# Side-chain swaps in a minibinder against the protease Prp

The binder covered a surface of the ribosomal processing cysteine protease Prp from Anaerococcus that comprised an exposed helix and a neighbouring acidic strand. The 87-residue minibinder laid two helices across it.

Target sequence: MIDVTLLIKKEKRLGFAIKGHANFDQHGYDIVCAAVSILSYTAVNTLDYYEIDFDFFDDENEMKVSLKNSNEKSEIILNNFEIGIKTLLTNYNEYVNLNYREV

Starting binder: MSKREKRRKLLRSNRSTDRKLQKRMAAVRREMARAAADDDDDDDDFGPFGAGGGLPFAALAALLVILQQNKKRLERVRKKQLKKIDQ

Structure prediction before any mutation:
């Protein structure tokens, strides 16, 4: 199961965290992991492209992106990420979970 | 935390990211090999999108390219993170 958490403060998106187990034997899981990686790293690279200040951390257990402040561009980028994850949930909800956490 | 410790953590994080992306790309390559092996000489249609979730070869190839480019572009992010630690 891939656990995606959107980080929220006063109804603004301030980042996301992704946790998940690698399962090399499960066919659908591998592709869903690839799709989530595309959405998440594209979001990171897009934040960077628009020169938005963020912290980025990645280890074997968690990928985390966090902003101190939101602006119009970061809201659009993180909303796009959220919509991408929700799109995956339509057909792959046994592999992906989306939660929200107040920060 | 000292600057040296922050730098070491960042470099460990970068290695973890590279390892994860290499695993994702390897998984996509395995799916591409499976899609190529399913080639049937008599079948002109593209078939249903996998009973069980398989993707066609061209879609898998696109995923692989996107993952490769995402990995490459992270170098700019990494340079900025190192610069922050040195400030």
């Amino acid at each position: 199961m891939i656990d995606v958490t959107l980080l929220i403060k006063k109804e603004k998106r301030l980042g996301f965290a992704i946790k998940g187990h690698a399962n090399f034997d499960q066919h659908g899981y591998d592709i869903v992991c690839a799709a989530v990686s595309i959405l998440s790293y594209t979001a990171v690279n897009t934040l960077d492209y628009y020169e938005i200040d963020f912290d980025f951390f990645d280890d074997e257990n968690e990928m985390k992106v966090s902003l101190k402040n939101s602006n119009e561009k970061s809201e659009i980028i993180l909303n796009n990420f959220e919509i991408g994850i929700k799109t995956l949930l339509t057909n792959y909800n046994e592999y992906v979970n989306l939660n929200y956490r107040e920060v | 935390m000292s600057k040296r410790e922050k730098r070491r953590k960042l470099l460990r994080s970068n290695r973890s990211t590279d390892r994860k992306l290499q695993k994702r790309m390897a998984a996509v390559r395995r799916e591409m090999a499976r899609a190529a092996a399913d080639d049937d000489d008599d079948d002109d249609d593209f078939g249903p999108f996998g009973a069980g979730g398989g993707l066609p070869f061209a879609a898998l190839a696109a995923l692989l390219v996107i993952l490769q480019q995402n990995k490459k572009r992270l170098e700019r992010v990494r340079k900025k993170q190192l610069k922050k630690i040195d400030q």

All structures and binding outcomes here were computed, and none came from an assay. Each candidate was built on the running best and compared with it. Swaps always refer to binder residues.

## E31→L, L67→R, N70→Y and V77→M

E31 contacted target H27 and I31, L67 lay against target I38, N70 hydrogen-bonded along the target helix, and V77 touched target V44, D48 and F54. Under these swaps, predicted affinity fell sharply. No reliable pose emerged, although a charge beside I38 and a bulky ring at 70 were plausible liabilities.

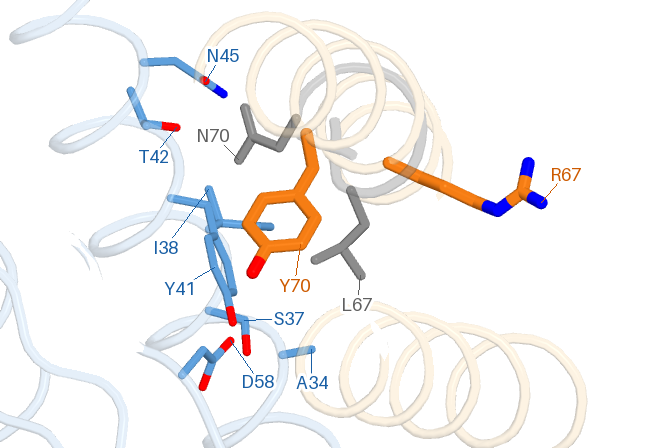
N70→Y and L67→R, overlaid on the earlier pose near target I38, Y41 and T42, with old side chains gray, new ones orange and target residues blue. Each close-up shows one of several predicted models, with close polar atoms joined by dashes; the text goes by what most predictions agree on, which may be fewer bonds.

## S16→H, R34→K, L74→P and Q81→D

S16 touched target D59, R34 hydrogen-bonded to target H27, L74 rested on target Y41 and N45, and Q81 grazed target F56. The modelled consequence for complex formation was a large loss. The binder found no dependable placement, perhaps because proline disrupted its second helix.

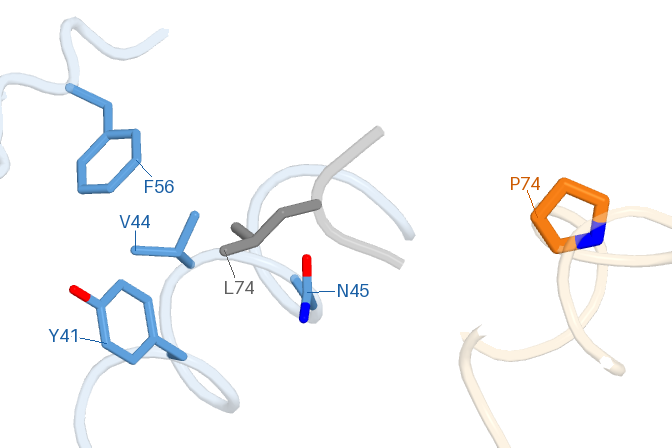
L74→P, overlaid on the earlier pose beside target Y41, V44, N45 and F56.

## S13→V and L74→V

S13 hydrogen-bonded to the backbone of target D58, while L74 met target Y41 and N45. For binding, the pair was predicted to be highly detrimental. The pose was uncertain, but valine lacks serine's hydroxyl and leucine's reach, and either could have mattered.

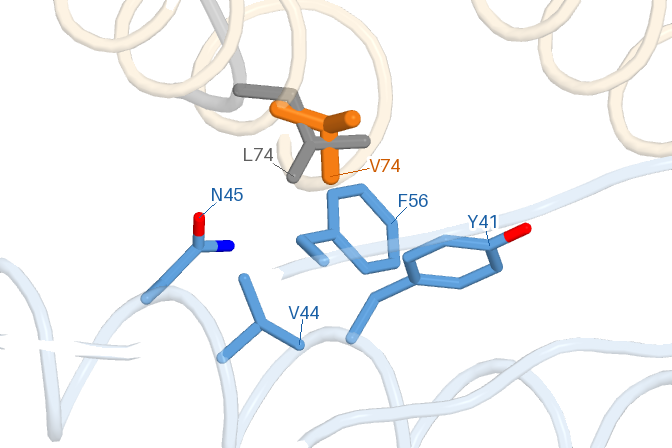
L74→V with target Y41, V44, N45 and F56.

## K20→M and L74→F

K20 formed a salt bridge with target D58 and a hydrogen bond to the target D59 backbone; L74 lay on target Y41 and N45. Predicted affinity dropped steeply. M20 touched target H21 instead, and F74 met target Y41, V44 and F56. Losing a positive charge beside the acidic strand probably contributed.

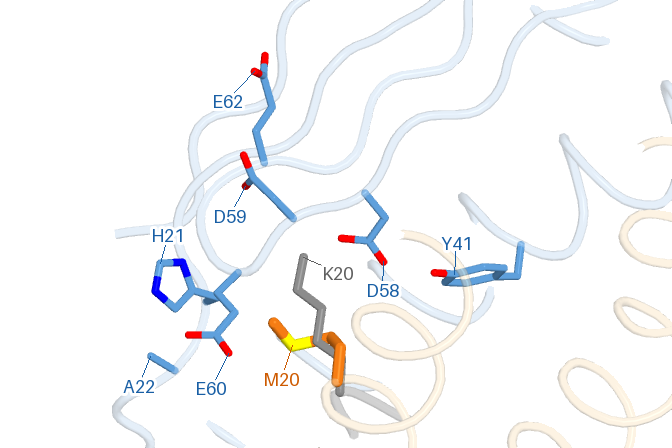
K20→M near target H21, D58, D59 and E60.

## R24→K, R30→Y, R34→K and L74→I

The arginines at 24, 30 and 34 bonded to target S37, D30 and H27 respectively, and L74 adjoined target Y41 and N45. The computed result was a large loss of binding. K24 kept the S37 bond but left target A34, while I74 reached target V44 and F56. Y30 and K34 made no lasting contact, so forfeited polar interactions may have been responsible.

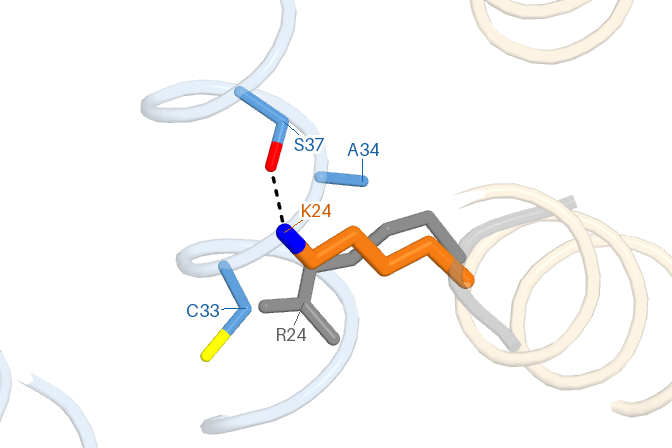
R24→K with target C33, A34 and S37.

## R73→G and K80→R

R73 only brushed target N45, whereas K80 formed a salt bridge and a backbone hydrogen bond with target D48. These swaps were predicted to benefit binding, and the candidate became the running best. R80 kept the salt bridge without the hydrogen bond, and G73 remained peripheral. Elsewhere, binder F49 gained contacts with target I31 and Y92. The contacts at the swapped positions did not explain the gain.

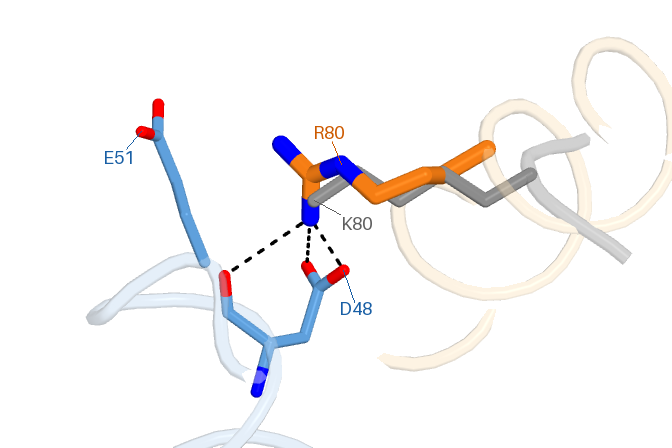
K80→R beside target D48 and E51.

## A27→T and L63→M

A27 touched target D30, and L63 touched target I38. Under this pair, predicted affinity rose, and both swaps were carried forward. T27 added target I31, and M63 spread across target I31, A34, A35 and I38, although binder E31 and F49 lost contacts. Flexible methionine plausibly suited the shallow hydrophobic patch around the alanines, but its effect was not separated from threonine's.

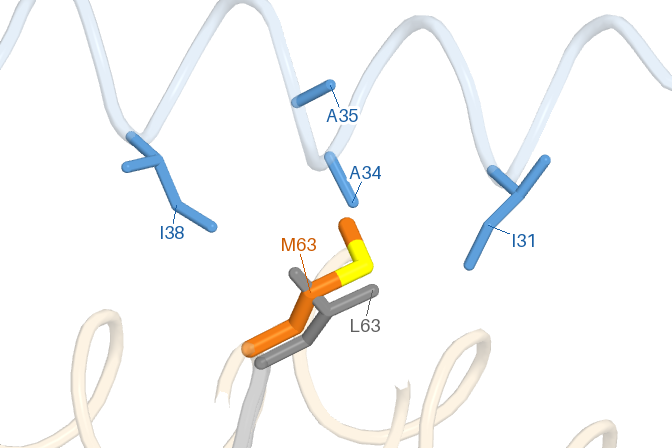
L63→M with target I31, A34, A35 and I38.

## N14→I, S16→T, T17→S and R76→M

N14 had no stable contact, S16 touched target D59, T17 met target Y41 and D58, and R76 paired with target D48. The modelled consequence was a gain, making this the running best. I14 and binder S13 now lay on target F56, T16 added target D58, and S17 retained the hydrogen bond to it. Better coverage of the strand may have outweighed the salt bridge that M76 gave up.

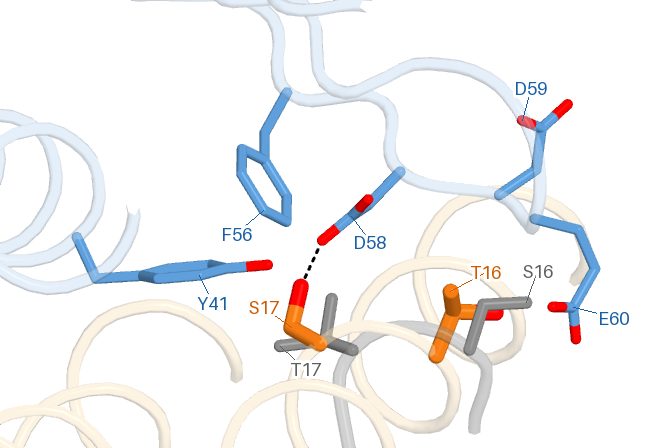
T17→S and S16→T near target Y41, F56, D58 and D59.

## V28→M and N70→L

V28 grazed target I31 and A34; N70 touched target Y41 and hydrogen-bonded to target T42 and N45. For binding, the swaps were predicted to be detrimental. M28 settled onto I31 and A34, and L70 added target I38 but lost the T42 bond. Binder S13 and I14 also left target F56. The extra hydrophobic contact apparently did not compensate.

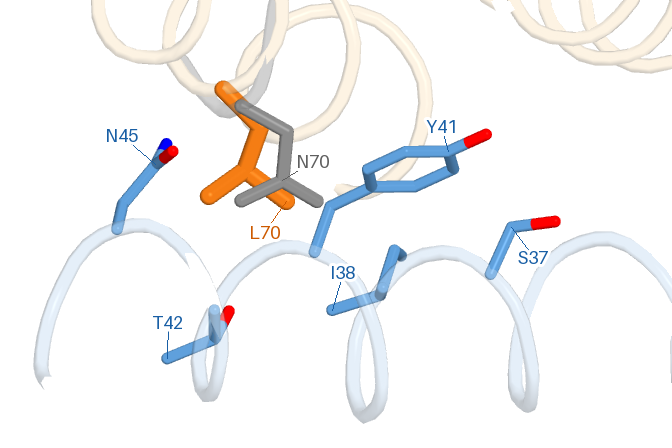
N70→L with target I38, Y41, T42 and N45.

## R24→V and L55→M

R24 lay along target C33, A34 and S37, hydrogen-bonding to the last, while loop residue L55 skimmed target I31. Predicted affinity declined. M55 stayed marginal and V24 reached only A34, suggesting that a short, nonpolar side chain could not replace arginine.

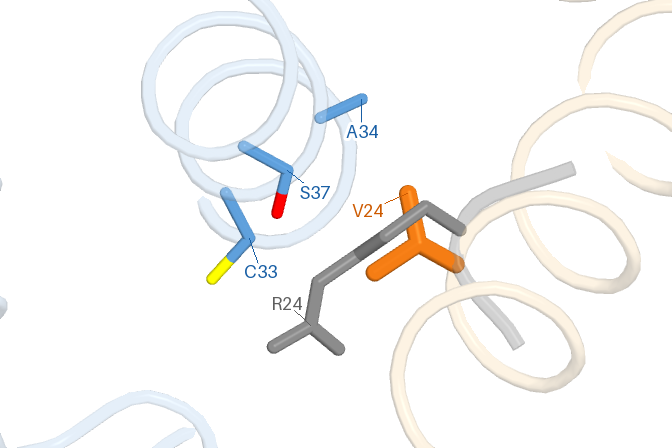
R24→V beside target C33, A34 and S37.

## R24→K, M63→F, L67→V and K84→F

R24, M63 and L67 covered the target helix between C33 and I38, and K84 formed salt bridges with target D53 and D55. The computed effect on complex formation was a severe loss. No credible pose remained; altered packing and the removal of a charge were both possible causes.

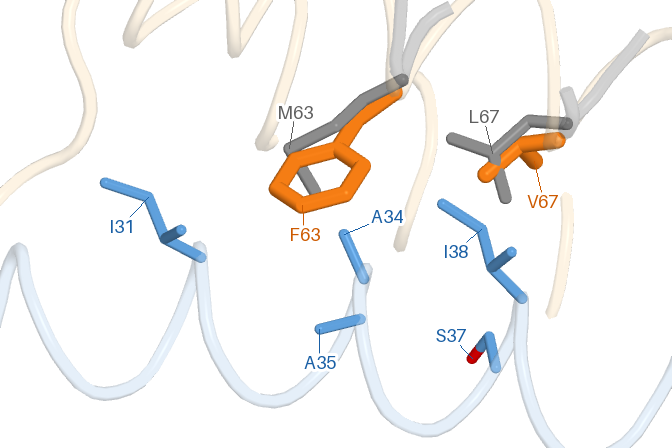
M63→F and L67→V near target I31, A34, A35 and I38.

## K20→N, R30→K, R80→Y and Q81→L

K20 and R80 paired with target D58 and D48 respectively, R30 grazed target D30, and Q81 hydrogen-bonded to the target F54 backbone. The set was predicted to be strongly detrimental. The complex could not be placed reliably, perhaps because the neutral replacements could not form salt bridges.

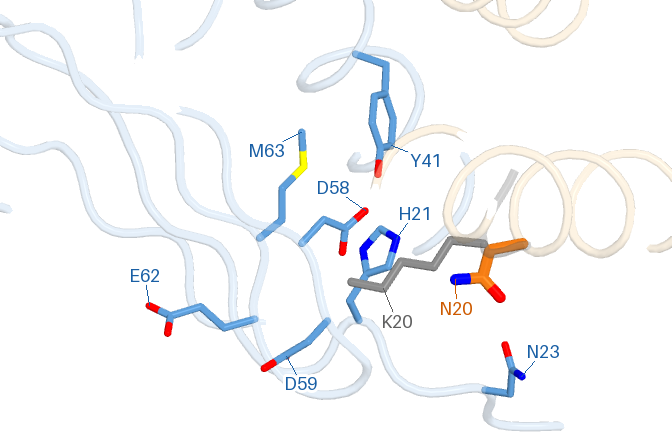
K20→N near target Y41, D58 and D59.

## L60→R and N70→M

L60 rested on target I31, and N70 bonded to target T42 and N45. Under these swaps, modelled affinity fell markedly. R60 kept I31 and gained a salt bridge with target D30. M70 lay on target I38, Y41 and T42 without hydrogen bonds, and binder S13 and I14 left target F56. Those losses probably outweighed the new ion pair.

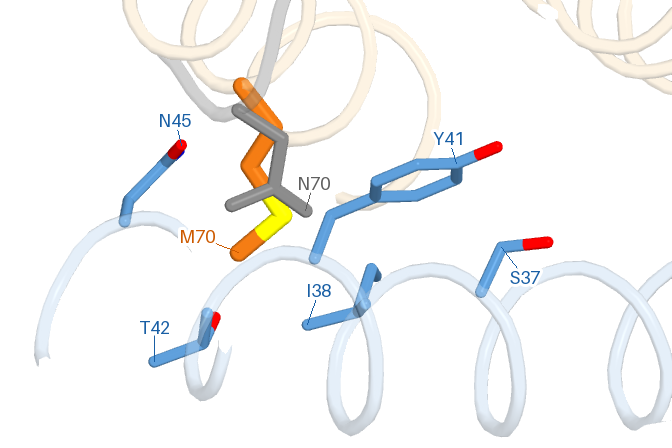
N70→M with target I38, Y41, T42 and N45.

## G52→M and N70→W

Loop residue G52 had no persistent contact, whereas N70 bonded to target T42 and N45. The predicted consequence was a large loss of binding. M52 remained unengaged. W70 touched target Y41, V44, N45 and F56 but made no hydrogen bonds, and its bulk may have displaced binder S17 and L21, which both left Y41.

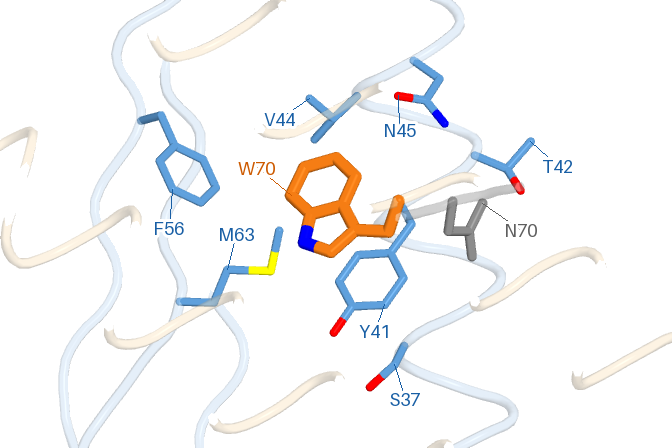
N70→W among target Y41, T42, V44, N45 and F56.

## K23→R, E31→T, M63→I and V77→L

K23 had no regular partner, E31 brushed target I31, M63 spanned the target's I31–I38 patch, and V77 touched target V44 and D48. For binding, the combination was computed to be very unfavorable. R23 gained a salt bridge with target E60, but T31 made no stable contact and I63 retained only I38. L77 exchanged V44 for target F54, while binder R80 and Q81 lost hydrogen bonds. A poorer fit along the second helix seemed a likely cause.

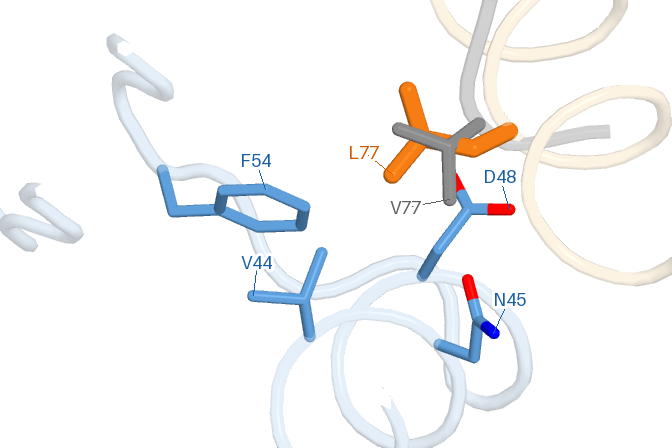
V77→L with target V44, N45, D48 and F54.

## V28→K and R30→Q

V28 lightly touched target I31 and A34, and R30 lightly touched target D30. Predicted affinity nevertheless dropped sharply, and no trustworthy pose emerged. Lysine may have suited the hydrophobic patch poorly, but such marginal contacts did not explain the size of the loss.

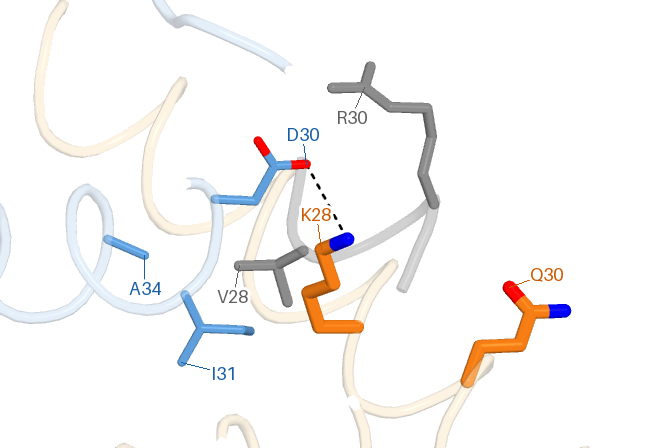
V28→K and R30→Q near target D30, I31 and A34.

## The resulting design and the target's preferences

The overall best carried N14→I, S16→T, T17→S, A27→T, L63→M, R73→G, R76→M and K80→R. It was predicted to bind far better than the starting design, and its interface was modelled with confidence.

Final binder: MSKREKRRKLLRSIRTSDRKLQKRMATVRREMARAAADDDDDDDDFGPFGAGGGLPFAALAAMLVILQQNKKGLEMVRKRQLKKIDQ

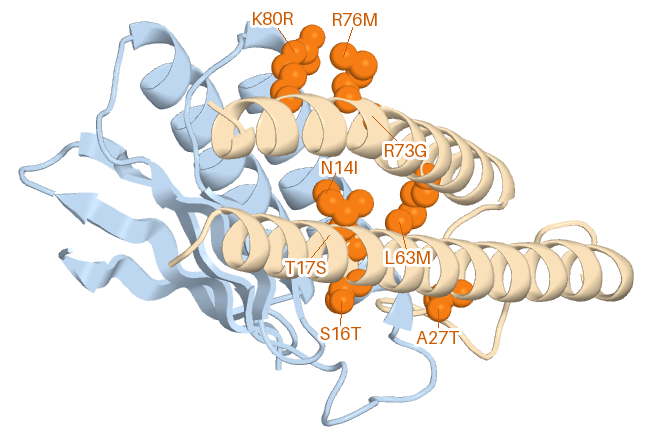
The whole final complex, with the target pale blue, the binder pale orange and side chains that differ from the start as orange spheres.

Because swaps always came in groups, the preferences at individual positions remained inferences. The predictions favored nonpolar cover for the target's I31–I38 patch, supplied by binder L60, M63, I66 and L67 with T27 alongside. They also favored isoleucine at binder position 14 against target F56, leucine at 21 against target Y41, and valine at 77 against target V44.

At polar sites, the predictions favored small hydroxyl-bearing residues at binder positions 13, 16 and 17 beside target D58, arginine at 24 for target S37, and asparagine at 70 for target T42. Positive charges at binder positions 19, 20, 80 and 84 matched target E60, D58, D48 and the D53/D55 pair, respectively.

The predictions argued against neutralizing K20, R80 or K84, shortening R24, placing hydrophobic bulk at 70, or adding charge over the hydrophobic patch. Every candidate that replaced L74 also fared much worse, although that residue made no steady contact in the final model. Added hydrophobic contact appeared to help when the surrounding polar anchors largely survived.